# Side-chain changes in a minibinder against an ArnR1-like winged helix-turn-helix protein

Target sequence: MSESIELCIARYLLSAQQNGQTVLSVSLITHIRHELYSMDELLTALYSLEKQNYIRSTRDRWSITQKGIDHFFRIGDE

Starting binder sequence: PSDEEILRRIEESRRRYKKKFAKEGDGELAEIAISLLRGAGYERFLRVAKESPEKKKRILEIAEEIFEEYERIYRELTQ

The two are predicted to dock like this:
Amino acid sequence: MSESIELCIARYLLSAQQNGQTVLSVSLITHIRHELYSMDELLTALYSLEKQNYIRSTRDRWSITQKGIDHFFRIGDE
Amino acid sequence: PSDEEILRRIEESRRRYKKKFAKEGDGELAEIAISLLRGAGYERFLRVAKESPEKKKRILEIAEEIFEEYERIYRELTQ
């Protein structure tokens, strides 16, 4: 049961990046808010991820950084 | 619909909500909420929230209200 909000955010952003895309803030929030997280929890998670340089925002868009990919998905030989 | 059309509709909504909340005396709190929803201003939010739990709660309520409108716009345009 232990999937964190941070992993949910990172996975969604990674999926978009695989298609060369950044994610609109409204799209990210809509997807993650799907009933289980308060606004406070979501905004706290976004701030924490950005402060650690795992994700990046630019005017209504979010993307995952290489540091974030390495951290959440343990890039290996595959 | 393009991301630009979605953002245009969202920006129109932002302007309307800024005016609404300014008239109600919550203009500063609404500016913080809008910034948070676009991915900015969390440090300002934390500072206010530390000083006043009541303002924290109000900012989050405003953010929720504004986001419900953004979500409607997004879903209507993207299905």

The target sequence comes from an ArnR1-like winged helix-turn-helix domain-containing protein of Candidatus Methanomassiliicoccus intestinalis, and the binder is a helical design of 79 residues. All structures and binding effects here are computed, and nothing has been measured.

On the target, Val26, Ile29, Thr30 and Met39 form a largely nonpolar patch under the binder's fourth helix, with charged Arg33 and Asp40 nearby. Target Leu43, Thr44 and Tyr47 meet the third helix, while the second reaches target Met39, Leu43 and Asp60. The first helix lies against target Leu24, Val26, Asp60 and Arg61.

Each variant is built on, and compared with, the best design so far, called the baseline. Changes are always in the binder.

## Tryptophan in place of Leu60

With tryptophan in place of Leu60, predicted binding is weaker. The leucine, in the fourth helix, rests against target Asp40, and the indole also reaches target Met39 and Leu43. However, binder Leu36 loses its contact with that Leu43, and binder Lys56 loses its salt bridge to target Asp40. The large ring seems to gain surface at its neighbours' expense.

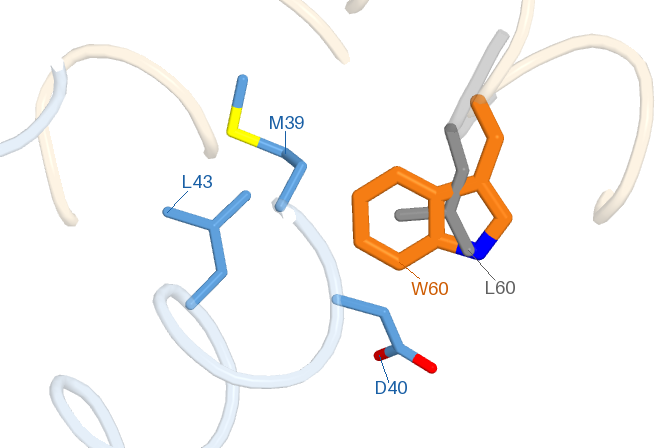
Tryptophan in place of Leu60, with the old side chain gray, the new one orange, and target Met39, Asp40 and Leu43 blue. Only one of the repeated predictions is pictured each time, with dashes for its possible hydrogen bonds; some don't hold up in repeat predictions, and the text doesn't count them.

## Glutamine, two phenylalanines and isoleucine at 3, 36, 60 and 70

Glutamine in place of Asp3, phenylalanine in place of both Leu36 and Leu60, and isoleucine in place of Tyr70 are together predicted to impair binding severely. Position 3 trades its salt bridge with target Arg61 for hydrogen bonds to that arginine and the target's Thr22 backbone. Both phenylalanines touch target Leu43, and Ile70 settles against target Val26.

Meanwhile, binder Tyr42 leaves target Leu43, and the bridge from binder Lys56 breaks again. Crowding and lost charge pairs are plausible causes, though no single change can be blamed.

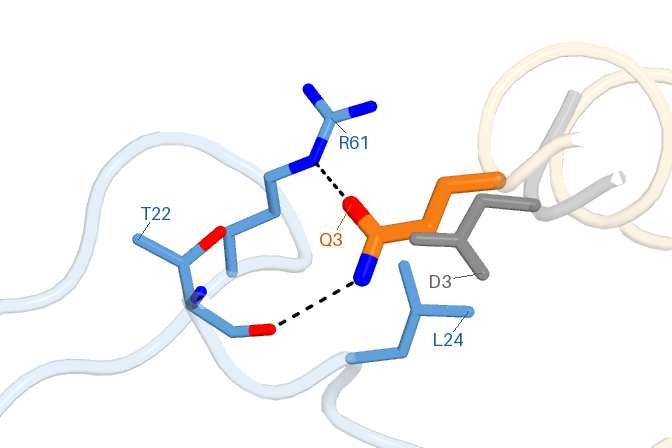
Glutamine in place of Asp3, beside target Thr22, Leu24 and Arg61.

## Two histidines, isoleucine and lysine at 14, 38, 37 and 64

The variant with histidine in place of both Arg14 and Arg38, isoleucine in place of Leu37 and lysine in place of Glu64 is predicted to bind far worse. Its placement on the target is too uncertain to describe new contacts. In the baseline, both arginines pair with target Asp60, Glu64 pairs with target Arg33, and Leu37 touches target Met39. Mostly neutral histidines and a reversed charge would probably forfeit those salt bridges.

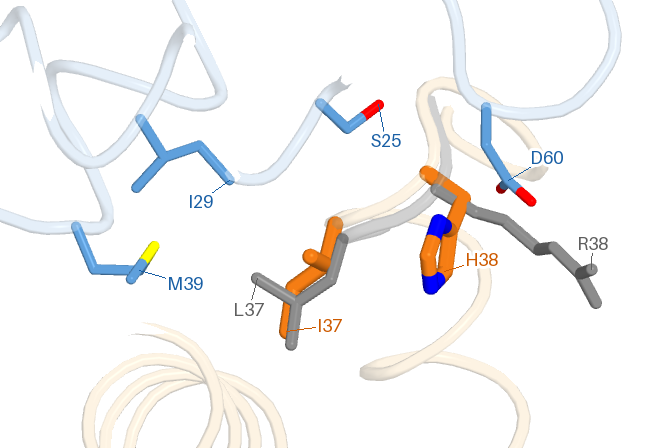
Histidine in place of Arg38 and isoleucine in place of Leu37, with target Ser25, Ile29, Met39 and Asp60.

## Asparagine in place of Glu71

Asparagine in place of Glu71 is predicted to destabilize the complex. The glutamate lies against target Thr30 from the fourth helix, whereas the shorter asparagine hydrogen-bonds to it. That bond may not repay the lost packing and the cost of displacing water.

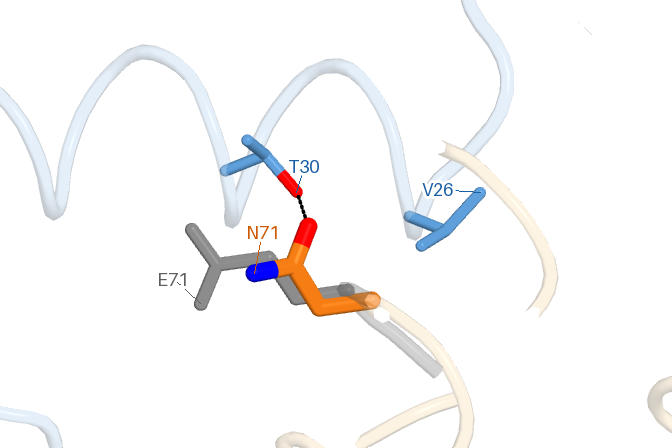
Asparagine in place of Glu71, near target Val26 and Thr30.

## Lysine in place of Leu60

The modelled interaction gets much weaker with lysine in place of Leu60. The lysine still lies against target Asp40 and forms a salt bridge with it, but binder Lys56 loses its own bridge to that aspartate. The design appears to give up a hydrophobic side chain merely to exchange one charge pair for another.

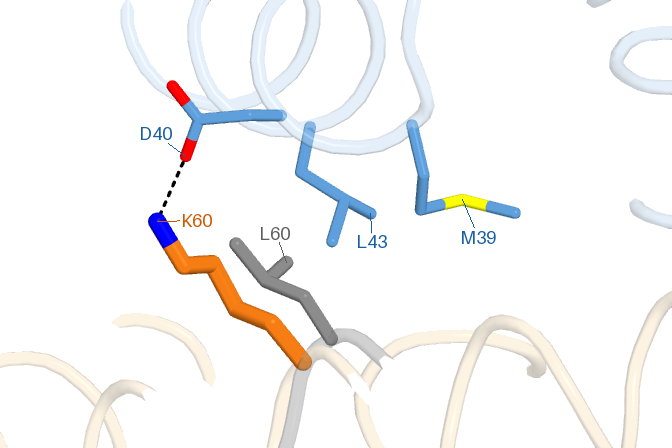
Lysine in place of Leu60, facing target Met39, Asp40 and Leu43.

## Leucine in place of Phe67

Putting leucine in place of Phe67 weakens predicted binding. From the fourth helix, the phenyl ring spans target Val26, Ile29, Thr30 and Met39, of which leucine keeps only Ile29 and Met39. Both side chains are hydrophobic, so the ring's breadth is probably what matters.

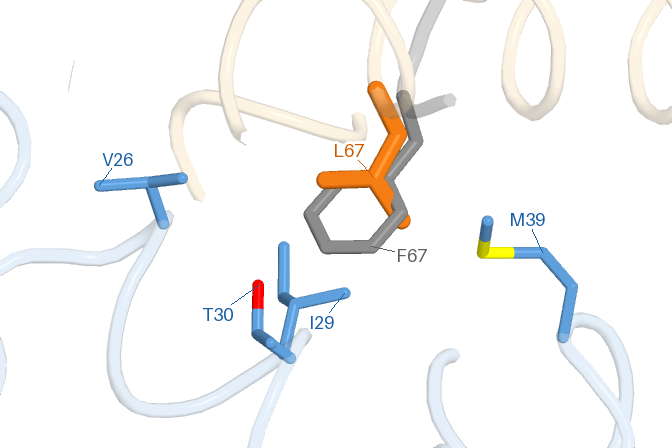
Leucine in place of Phe67, with target Val26, Ile29, Thr30 and Met39.

## Isoleucine in place of Leu36

Isoleucine in place of Leu36 leaves predicted binding about the same. Either isomer reaches target Leu43 from the second helix, suggesting that the position of the branch matters little. The baseline keeps leucine.

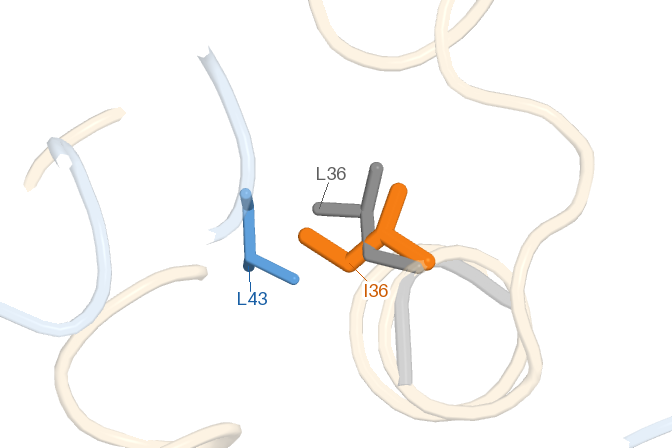
Isoleucine in place of Leu36, next to target Leu43.

## Arginine in place of Glu68

Arginine in place of Glu68 is predicted to improve binding. Neither residue at this fourth-helix position holds a lasting contact with the target, so direct contacts do not explain the gain. Arg68 becomes part of the baseline.

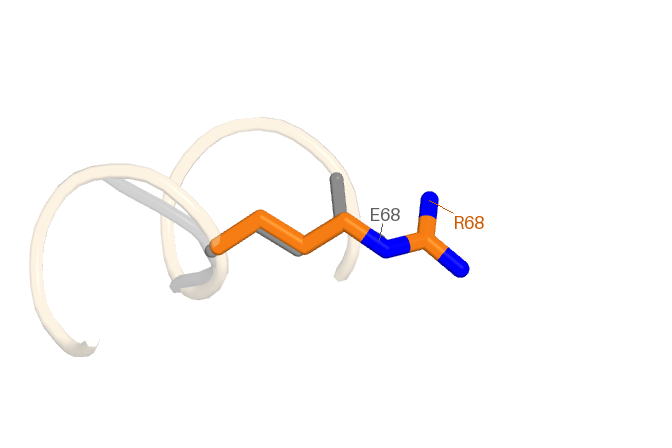
Arginine in place of Glu68, with no target residue near enough to draw.

## Histidine, glycine, lysine and histidine at 39, 43, 67 and 74

With histidine in place of both Gly39 and Tyr74, glycine in place of Glu43 and lysine in place of Phe67, the design is predicted to bind worse. His39 reaches target Leu46, Glu50 and Trp62, but the glycine's backbone hydrogen bond to target Ser57 disappears. Gly43 lacks the glutamate's packing and hydrogen bond with target Tyr47.

Lys67 bonds to the target backbone at Ile29 and Ile32, and His74 keeps a hydrogen bond to target Ser27, yet neither covers target Val26 or Thr30 as the old rings do. Binder Arg14 and Glu64 also lose their salt bridges. Together these losses seem to outweigh some added packing around target Ile29 and Met39.

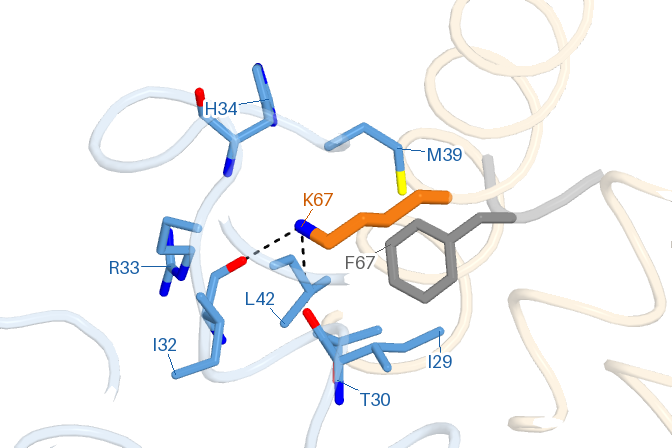
Lysine in place of Phe67, among target residues including Ile29, Thr30, Ile32, Met39 and Leu42.

## Alanine in place of Leu36

Alanine in place of Leu36 makes the modelled interaction weaker. It still touches target Leu43, but a methyl group presumably fills the space less well than leucine or isoleucine. Elsewhere, binder Glu43 loses its hydrogen bond to target Tyr47, and binder Arg38 comes close to the similarly charged target Arg59.

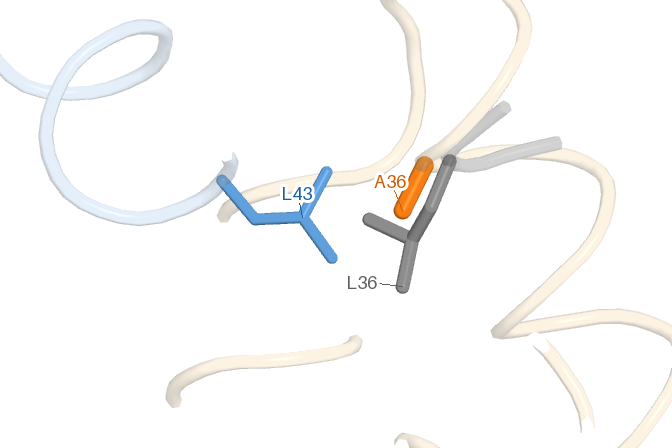
Alanine in place of Leu36, beside target Leu43.

## Methionine in place of Gly39

Methionine in place of Gly39 is predicted to impair binding. From the loop after the second helix, it reaches target Leu43, Leu46, Tyr47 and Trp62, but the backbone hydrogen bond to target Ser57 is lost, as it is with histidine. Glycine may permit a close approach or backbone shape that these larger residues cannot match.

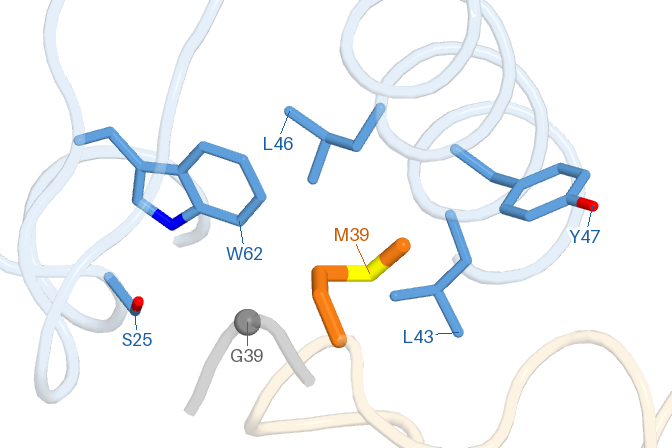
Methionine in place of Gly39, with target Ser25, Leu43, Leu46, Tyr47 and Trp62.

## Glutamine, tyrosine, isoleucine and lysine at 43, 67, 74 and 75

This variant has glutamine in place of Glu43, tyrosine in place of Phe67, isoleucine in place of Tyr74 and lysine in place of Arg75, and its predicted binding is weaker. Gln43 retains the hydrogen bond to target Tyr47 without the packing, and Tyr67 exchanges target Val26 for Arg33. Ile74 touches only target Val26, giving up Ser27 and Thr30, while Lys75 loses a marginal contact with that threonine.

Binder Leu37 gains contacts with target Ser25 and Ile29, but binder Arg68 now approaches target Arg33, a possible repulsion. The individual effects cannot be separated.

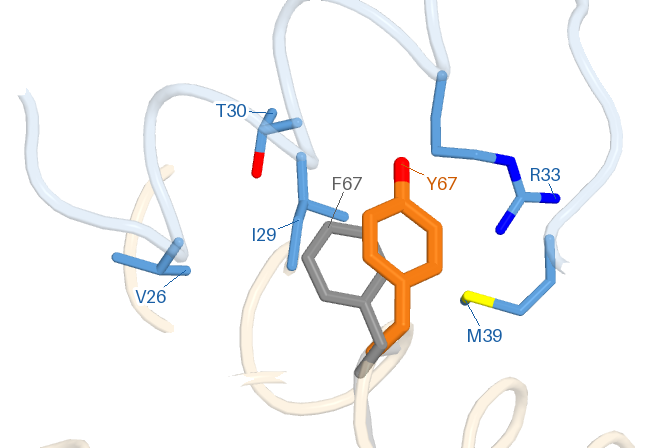
Tyrosine in place of Phe67, with target Val26, Ile29, Thr30, Arg33 and Met39.

## Serine in place of Pro1

Serine in place of Pro1 is predicted to stabilize the complex. Neither N-terminal residue stays in touch with the target. A hydrogen bond appears between the backbone of binder Leu37 and target Ser25, so a small shift in the binder's position may contribute, although the link is unclear. Ser1 joins Arg68 in the baseline.

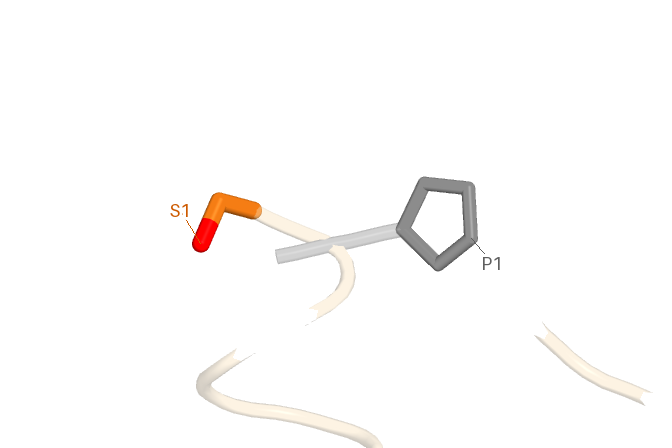
Serine in place of Pro1, with the old binder overlaid on the new pose and no target residue close enough to show.

## Arginine, two aspartates and leucine at 46, 51, 64 and 67

Combining arginine in place of Leu46, aspartate in place of both Glu51 and Glu64, and leucine in place of Phe67 makes predicted binding much weaker. Arg46 adds a hydrogen bond to its packing against target Tyr47, but brings positive charge near target Lys51. Binder position 51 stays off the interface.

Asp64 keeps the salt bridge to target Arg33 while losing target Met39, and Leu67 again misses target Val26 and Thr30. Binder Leu37 and Tyr74 also come away from target Met39 and Thr30, respectively. Leu67 is unfavourable alone and probably explains part of the decline.

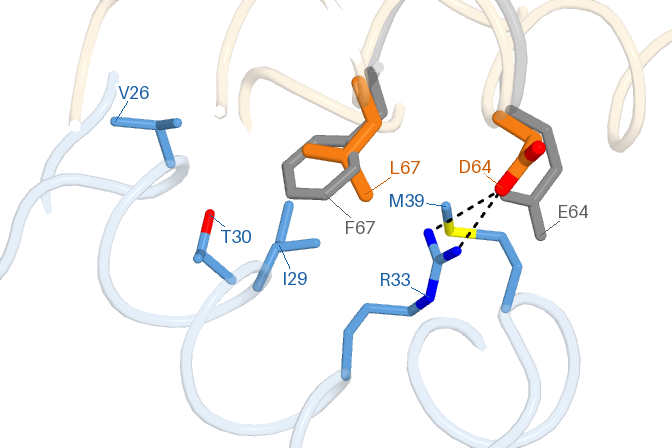
Leucine in place of Phe67 and aspartate in place of Glu64, with target Val26, Ile29, Thr30, Arg33 and Met39.

## Glutamate in place of Arg16

With glutamate in place of Arg16, the modelled interaction is essentially unchanged. This first-helix position has no persistent target partner with either charge, which fits the outcome. The baseline retains arginine.

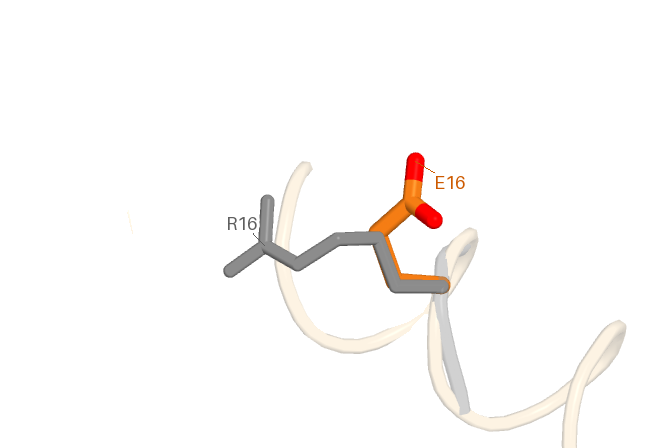
Glutamate in place of Arg16, with no target residue within drawing range.

## Two glutamates and two alanines at 8, 70, 17 and 27

Glutamate in place of both Arg8 and Tyr70, together with alanine in place of both Tyr17 and Gly27, gives stronger predicted binding. Positions 8, 17 and 27 have no sustained target contact before or after, and position 70 only grazes target Val26 either way. Binder Glu11 moves near target Asp60, a like-charge pairing that would not be expected to help.

The contacts therefore leave the gain unexplained. Alanine might steady the second helix better than glycine, or the more negative overall charge might matter, but neither idea is tested separately. All four changes enter the baseline.

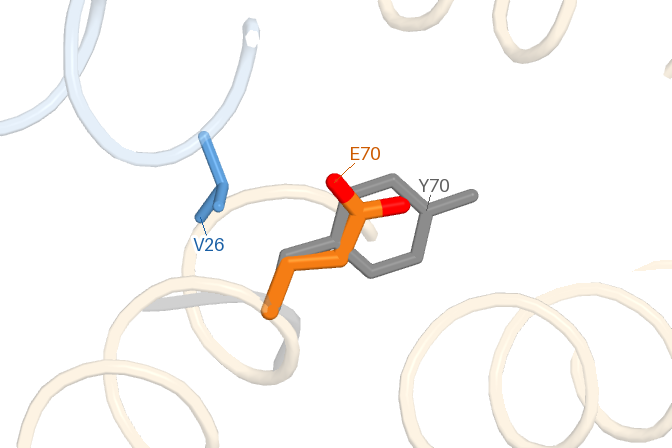
Glutamate in place of Tyr70, near target Val26.

## Proline in place of Glu43

Proline in place of Glu43 is predicted to leave binding much as it is. It preserves the packing against target Tyr47 without the hydrogen bond, suggesting that this bond is dispensable. The position is near the start of the third helix, where proline is generally easier to accommodate. Glutamate stays in the baseline.

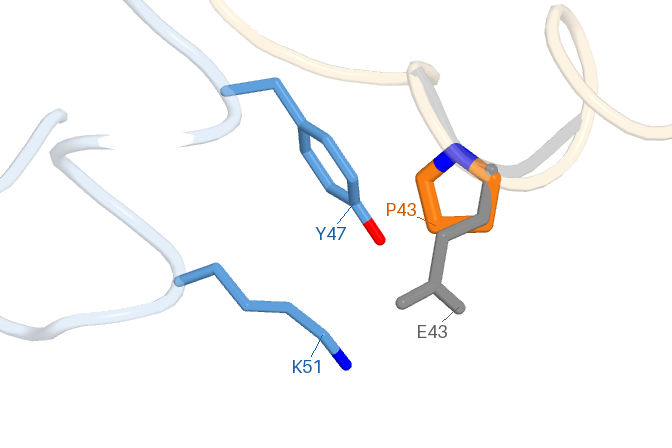
Proline in place of Glu43, with target Tyr47 and Lys51.

## Leucine in place of Glu71

A design with leucine in place of Glu71 is predicted to bind worse. Leucine still meets target Thr30, but binder Tyr74, a helical turn away, loses both its contact with that threonine and its hydrogen bond to target Ser27. Binder Leu37 also leaves target Met39. The branched side chain may disturb how its neighbours sit, and the change is not kept.

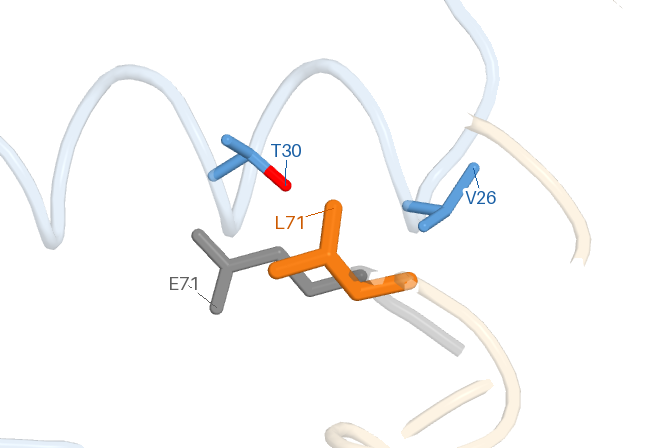
Leucine in place of Glu71, beside target Val26 and Thr30.

## The resulting design

Best sequence overall: SSDEEILERIEESRRRAKKKFAKEGDAELAEIAISLLRGAGYERFLRVAKESPEKKKRILEIAEEIFREEERIYRELTQ

This design carries Ser1, Glu8, Ala17, Ala27, Arg68 and Glu70, and is predicted to bind far better than the starting binder. None of these residues makes a firm target contact, so their benefit is presumably indirect. The confidently modelled interface preserves the original contacts. Additions include a salt bridge from binder Glu11 to target Arg59 and contact between binder Tyr74 and target His31.

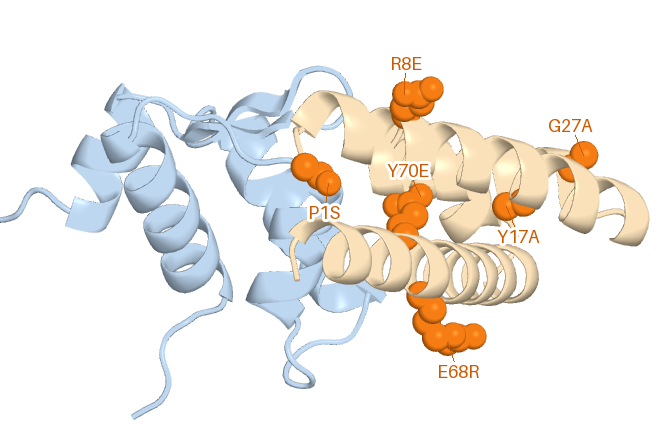
The whole final complex, with the target pale blue, the binder pale orange and the changed side chains as orange spheres.

## What this target wants from a binder

The predictions favour broad aromatic coverage of target Val26, Ile29, Thr30 and Met39. Binder Phe67 supplies it, with Tyr74 extending the patch and bonding to target Ser27, and Glu71 faring better beside them than asparagine or leucine. Medium aliphatic side chains suit the area around target Asp40 and Leu43: leucine at binder position 60, and leucine or isoleucine at 36. Glycine is preferred at binder position 39, where the backbone bonds to target Ser57. Binder Tyr42, Leu46 and position 43 cover target Tyr47, with glutamate or proline serving equally at 43.

Around this core, the favoured designs pair binder Asp3 with target Arg61, binder Arg14 and Arg38 with target Asp60, binder Lys56 with target Asp40, and binder Glu64 with target Arg33, although none of these residues is changed alone.

The predictions argue against bulk or positive charge at binder position 60, smaller side chains at 36 or 67, and a large one at 39. New contacts that displace existing ones repeatedly fare poorly, so the favoured approach is to preserve this interface and vary the positions outside it.